User: The target is a lipocalin family protein from Dyadobacter.

Target sequence: MDYMKDIRKILGIFMFVLFVAGCKNDEIDPRQAILGKWEEFYLGNGEYRPPIVKPLASRQFLPDSILLEYVYATKQTYTRKYWIDTLLNIGTLREDGYLLRFYYTPKFYADTMELQAENSTPIFSVSKWKRIN

Starting nanobody, numbered sequentially along its chain: EVQLVESGGGLVQPGGSLTLSCAASGSIDVILLMAWYRQAPGKKRELVAEINLVLETNYMDSVKGRFTISRDNAKNSVYLQMNSLRAEDTAVYYCAALVTSRYLPGSSHWGQGTLVTVSS

Backbone model:
């Protein structure tokens, strides 16, 4: 299994959250904005919004590059690594030493974190997470 | 590596019934959510029905009372029973799953789609 690096995503123009005529002009440093606890409320392609039934998971991004992902139905917590260069990277080190990585373009607005997955699967590539606590 | 394989599509007359099936395989700890989507020609893909790990369901308004989603966690499978089919139900139906595991951070996966045609 290879690491996937998409060098076309290193352009700095995607480090900024796009603001559309809003009053939310806060400077957004993704490394600061991502910290804390988030609850998923949307999975889709950006335009279609599935009905909200119940949150499936929460994510807690800690300052030490630790991501805790909690699955409500099973009460299981998964410990993952994360870091942000031009993209959000979420990784898991397998027992054989291979670092499995997933890539996302993050956007932060209001109490929302929107993640656009940067893999080759275009459908359901957008998730939205509401800040909690 | 997660694979979703749909089956059960076909040609059916208005008022008829079909059952769609989708089996998930691969490195899976938990399937958090399984869903059916559909896409008619020239239209956007839309959620038809979804079912979570604790068997809570949601349906689009136009299929409520006609379609039933179910899942078999032992077989990692989801089903869509479609009754009282109408011409506007004609579409390619896609299975979707949200999977998490020790290695996968809540990732979405799709099947290849199965065609349902409702025609007299």

Expert: All structures and binding outcomes here are computed predictions, not assay measurements.

User: The binder's Thr100, in CDR3, touches the target's Tyr78 and hydrogen-bonds to its Arg80. Is binding impaired by glutamine in place of Thr100?

Expert: No, predicted binding is preserved. Glutamine hydrogen-bonds to target Glu69 and lies against Val71 and Tyr78, perhaps trading one polar contact for another. The starting design remains the running best.

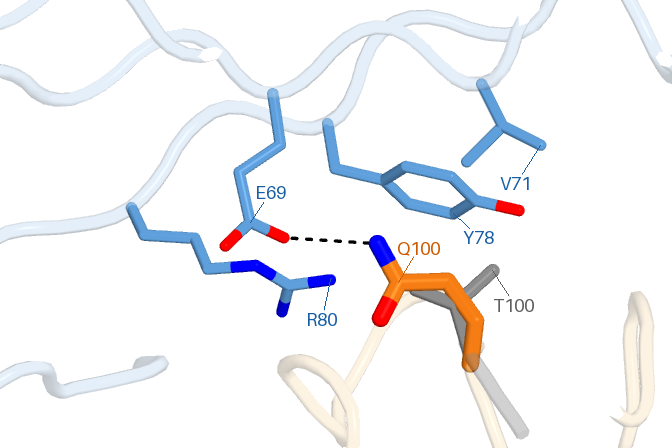
Glutamine (orange) in place of Thr100 (gray), with target Glu69, Val71, Tyr78 and Arg80 in blue. These views use one predicted model apiece and draw its polar contacts as dashes; the text goes by what most predictions agree on, which may be fewer bonds.

User: Glu56 in CDR2 rests against target Lys54 and forms a salt bridge with it. Would aspartate in place of Glu56 make a stronger or weaker candidate?

Expert: Neither; it seems equivalent in the predictions. The shorter acid keeps the salt bridge, which may be enough. The mutation is not kept.

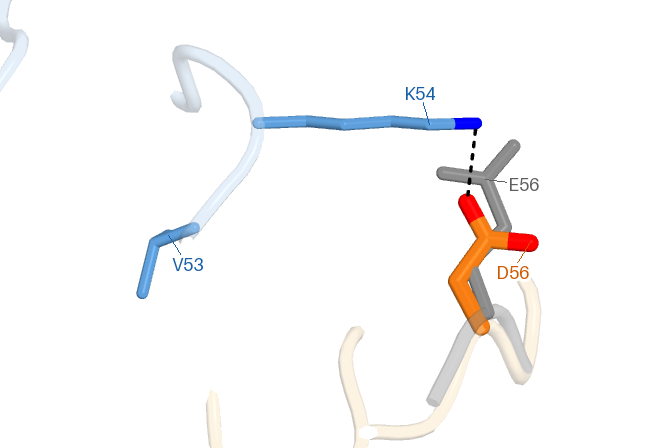
Aspartate in place of Glu56, with target Val53 and Lys54.

User: Gly106 in CDR3 only grazes target Glu69. Does glutamate in place of Gly106 cost us anything?

Expert: No cost; modelled binding holds. The new acid sits near the like charge of target Glu40, apparently tolerated but offering no net benefit. Glycine stays.

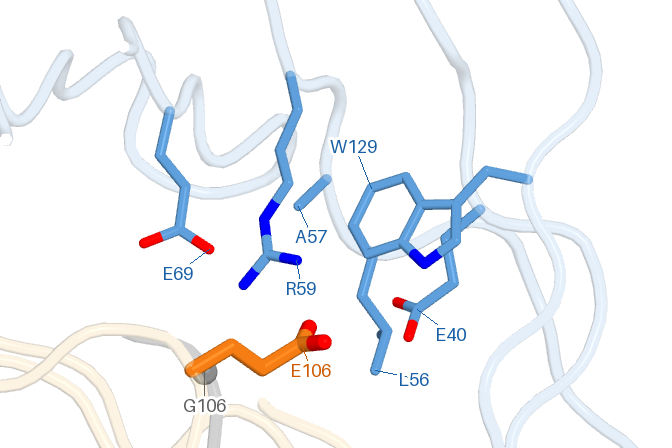
Glutamate in place of Gly106, with target Glu40, Arg59, Glu69 and Trp129.

User: Back to binder Thr100, which contacts target Tyr78 and Arg80. Before I order methionine in its place, does that hurt binding?

Expert: No, it is predicted to help, and this becomes the running best. Methionine gives up the Arg80 hydrogen bond and settles against target Val71 and Tyr78. Glutamine reaches those too, so a nonpolar side chain probably suits the patch better. Binder Asp29 and Tyr37 also gain hydrogen bonds to target Tyr78 and Asn45, respectively.

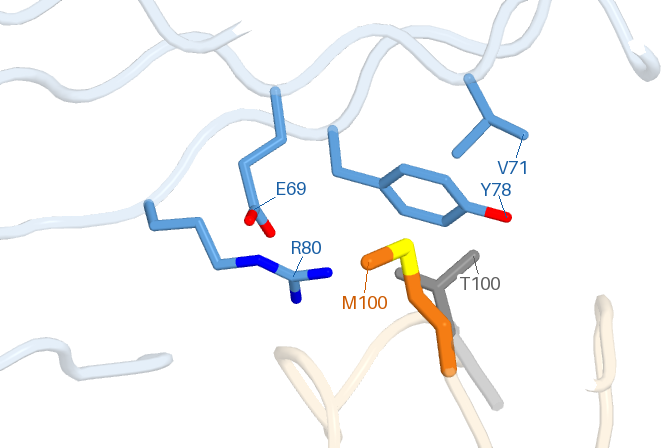
Methionine in place of Thr100, with target Glu69, Val71, Tyr78 and Arg80.

User: Asp29 in CDR1 touches and hydrogen-bonds to target Tyr78. Is methionine in place of Asp29 an improvement or a regression?

Expert: A large predicted regression, so aspartate stays. No reliable bound arrangement emerges. Losing the hydrogen bond may contribute, but there are no dependable contacts to confirm that.

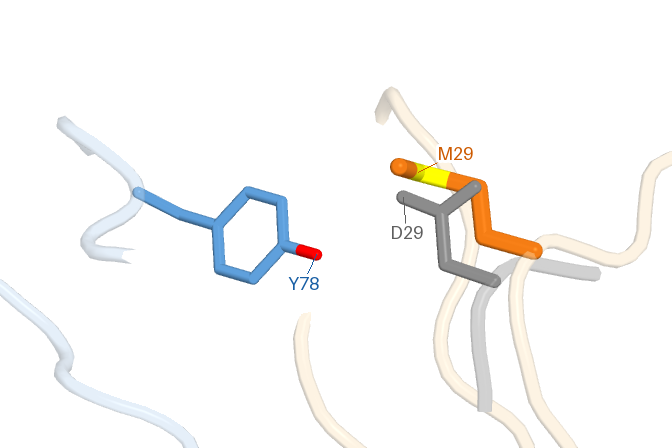
Methionine in place of Asp29, with target Tyr78.

User: Arg102 in CDR3 makes a salt bridge with target Glu95 and a backbone hydrogen bond to target Arg80. Where does alanine in place of Arg102 stand?

Expert: Level with the running best in predicted binding, and it is not adopted. The backbone bond survives while the salt bridge goes, suggesting that the bridge is dispensable.

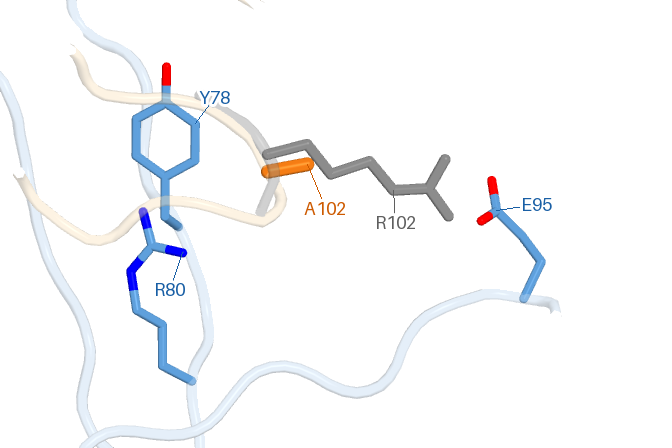
Alanine in place of Arg102, with target Tyr78, Arg80 and Glu95.

User: Pro105 in CDR3 nestles against target Arg80, Ile90 and Phe102, and its backbone hydrogen-bonds to target Arg59. Is binding impaired by glutamine in place of Pro105?

Expert: Yes, predicted binding is severely impaired, so proline stays. Glutamine touches the same patch but loses the Arg59 bond, and binder Tyr37, Val54 and Glu56 lose contacts too. Proline's ring probably holds the loop in a shape that fits.

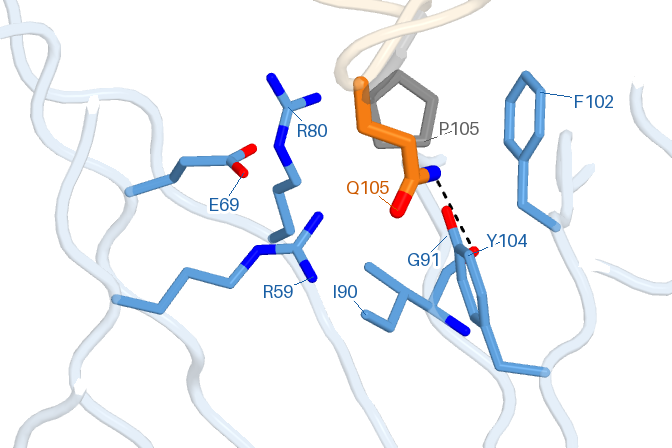
Glutamine in place of Pro105, with target Arg59, Arg80, Ile90 and Phe102.

User: Ser108 in CDR3 touches target Ile123 and hydrogen-bonds to its backbone. Would alanine in place of Ser108 be stronger or weaker?

Expert: Neither; the computed binding seems equivalent. Alanine meets target Phe124 instead, and gains and losses elsewhere appear to balance. Serine stays.

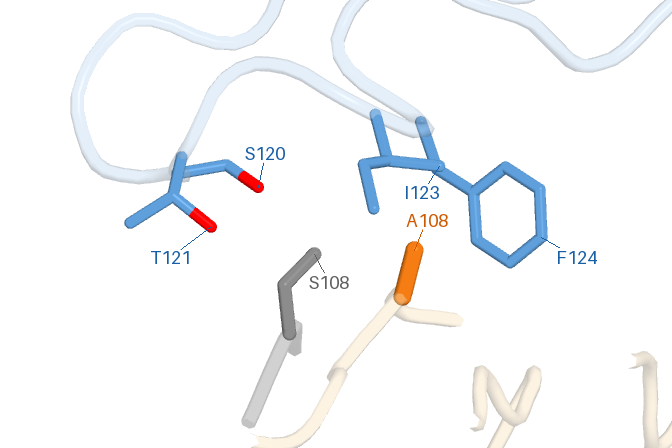
Alanine in place of Ser108, with target Ile123 and Phe124.

User: This step pairs two binder mutations: alanine in place of Val54, a CDR2 residue touching target Lys54 and Leu56, and alanine in place of Ser108, beside target Ile123. Does the pair cost us anything?

Expert: Yes, some predicted binding is lost, and neither is kept. Ala108 again meets target Phe124, but Ala54 makes no lasting contact. Since Ala108 alone is neutral, shrinking Val54 is the likely cause.

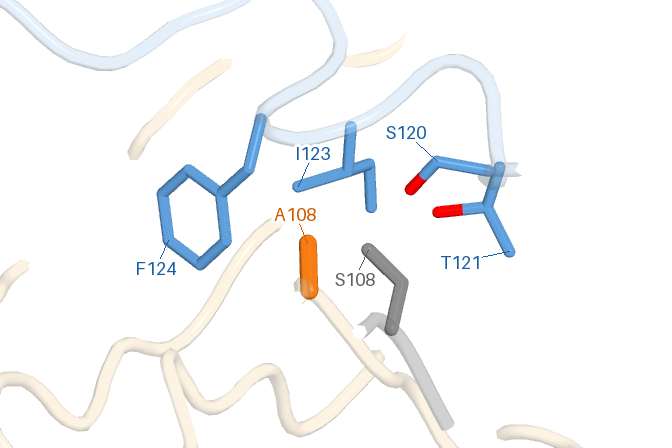
Alanine in place of Ser108 in the double mutant, with target Ile123 and Phe124.

User: Ala97 in CDR3 just brushes target Phe124. Before aspartate in place of Ala97 goes on the order sheet, does it hurt?

Expert: Yes, predicted binding suffers badly, and alanine stays. The variant cannot be placed on the target with confidence, so contacts give no explanation. A charge at the base of CDR3 might disturb the loop's support.

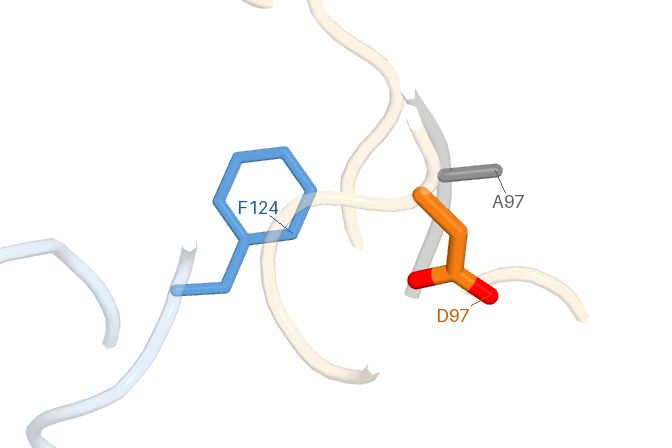
Aspartate in place of Ala97, overlaid on the earlier design's pose, with target Phe124.

User: Binder Val54 contacts target Lys54 and Leu56, while binder Gly106 now skims target Tyr104. Is isoleucine in place of Val54, with arginine in place of Gly106, an improvement or a regression?

Expert: A large predicted improvement, and both enter the running best. Ile54 keeps valine's partners. Arg106 forms a salt bridge with target Glu40 and lies against Trp129, despite the nearby positive charge of target Arg59. Those new contacts plausibly help, but this step cannot divide the credit between the mutations.

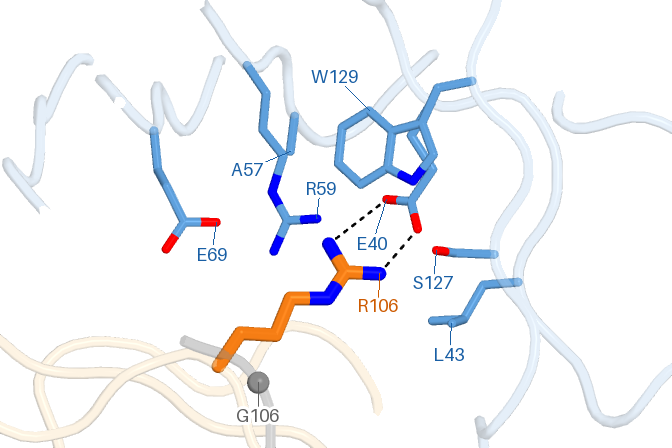
Arginine in place of Gly106, with target Glu40, Arg59 and Trp129.

User: Binder Asp29 now touches target Tyr78 without a hydrogen bond. Where does leucine in place of Asp29 stand?

Expert: Behind the running best in modelled binding, so it is dropped. Leucine finds no stable contact. With methionine also faring poorly, this position seems to prefer a small polar or acidic residue to a larger hydrophobic one.

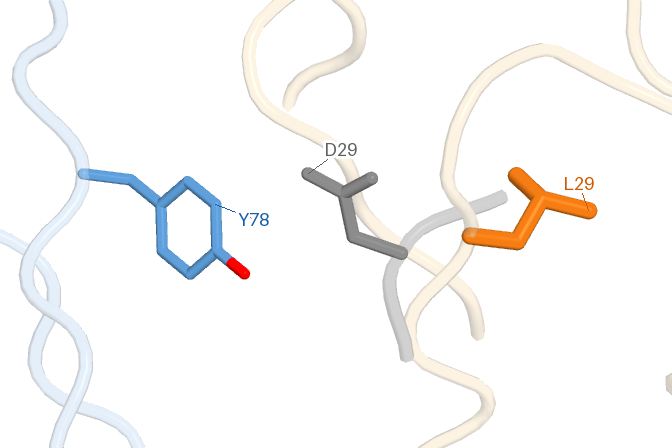
Leucine in place of Asp29, with target Tyr78.

User: Binder Arg102 now has only its backbone bond to target Arg80. Is binding impaired by leucine in place of Arg102?

Expert: No, it is expected to be preserved. As with alanine, the bond persists, so the backbone seems to matter more than the side chain. Arginine stays.

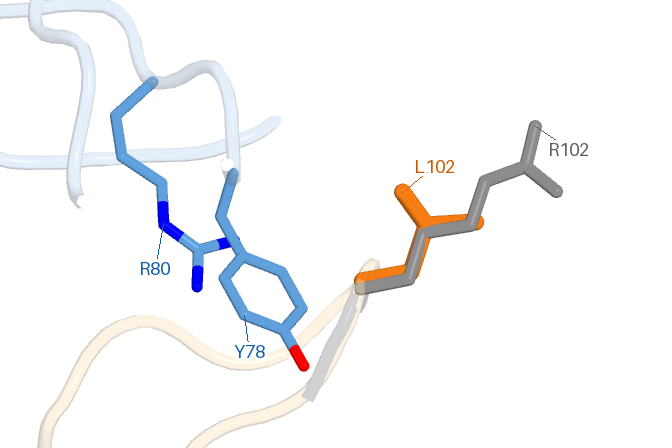
Leucine in place of Arg102, with target Tyr78 and Arg80.

User: Binder Arg106 pairs with target Glu40 and touches Trp129, close to Arg59. Would aspartate in place of Arg106 be stronger or weaker?

Expert: Much weaker, the predictions suggest, so arginine stays. Aspartate forms a salt bridge with target Arg59, but loses Trp129 and faces the acids Glu40 and Glu69. The new bridge apparently cannot replace what arginine supplies.

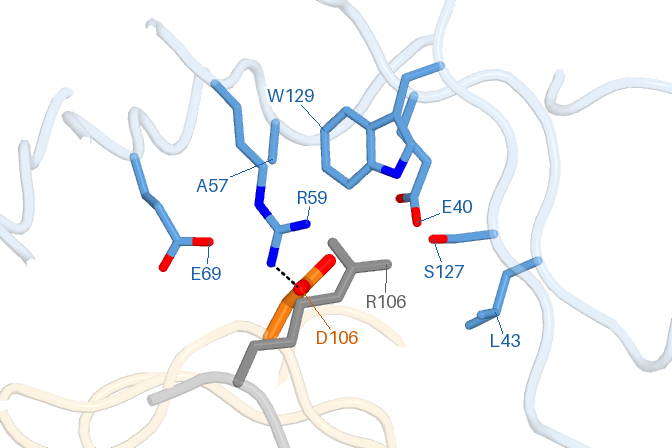
Aspartate in place of Arg106, with target Glu40, Arg59, Glu69 and Trp129.

User: Leu33 in CDR1 leans on target Phe124. Does alanine in place of Leu33 cost us anything?

Expert: No, it gains predicted binding and becomes the running best. Alanine still touches Phe124, and binder Glu50 now reaches that ring too. Binder Asp29 regains its hydrogen bond to target Tyr78, and binder Glu56 bonds to the backbone of target Val53, although binder Leu32 and Ser108 give up contacts. The smaller side chain may let its neighbours settle more favorably.

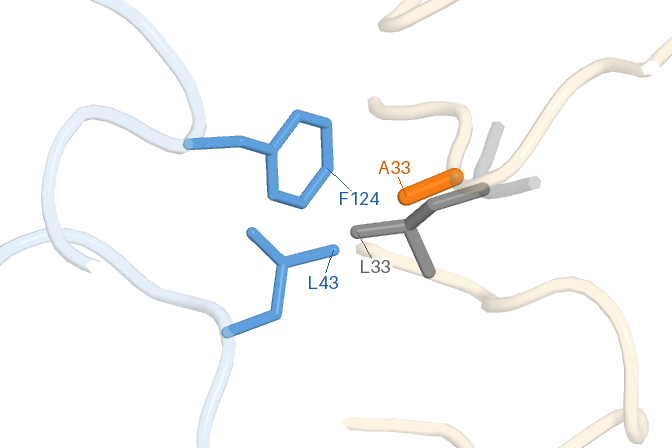
Alanine in place of Leu33, with target Leu43 and Phe124.

User: Binder Arg106 still engages target Glu40 and Trp129. Before I order glutamate in place of Arg106, does it hurt?

Expert: Yes, computed binding suffers greatly, and arginine stays. Glutamate pairs with target Arg59 and makes a backbone hydrogen bond to Tyr104, but sits near Glu40 and loses Trp129. Because glutamate is level with glycine in the starting design, the drop probably reflects arginine's lost contacts more than repulsion alone.

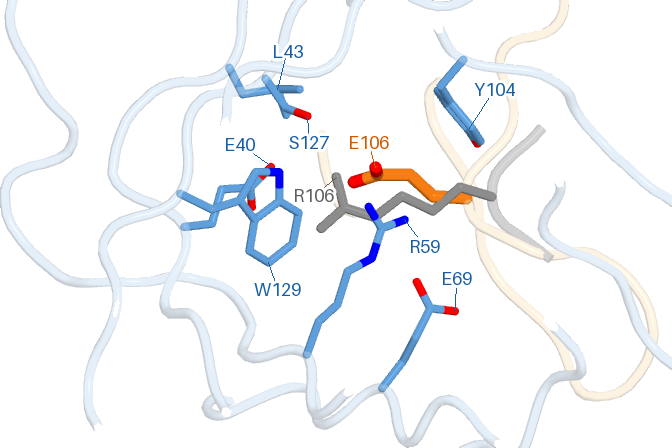
Glutamate in place of Arg106, with target Glu40, Arg59, Tyr104 and Trp129.

User: Which design is best overall?

Expert: The one carrying Ala33, Ile54, Met100 and Arg106. It is predicted to bind far better than the start, with a confidently modelled interface.

Final sequence: EVQLVESGGGLVQPGGSLTLSCAASGSIDVILAMAWYRQAPGKKRELVAEINLILETNYMDSVKGRFTISRDNAKNSVYLQMNSLRAEDTAVYYCAALVMSRYLPRSSHWGQGTLVTVSS

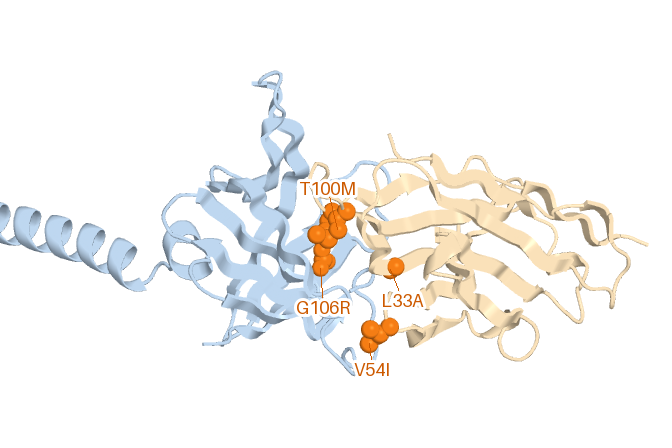
The whole final complex, with the target pale blue, the binder pale orange and the mutated side chains as orange spheres.

User: What does this target want from a binder?

Expert: The predictions favor an interface led by CDR3. They point to a flexible nonpolar side chain at binder position 100 against target Val71 and Tyr78, proline at 105 against target Arg80 and Phe102, and arginine at 106 reaching target Glu40 and Trp129. The loop's backbone hydrogen-bonds to target Arg80, leaving the side chain at 102 fairly free.

Around that loop, they favor aspartate at binder position 29 beside target Tyr78, a small residue at 33 beside target Phe124, and a branched hydrophobic residue at 54 against target Lys54 and Leu56. Binder positions 56 and 108 tolerate conservative changes.

They argue against large hydrophobic residues at 29, trimming 54 to alanine, aspartate at 97, glutamine at 105, and exchanging Arg106 for an acid, even one that makes its own salt bridge.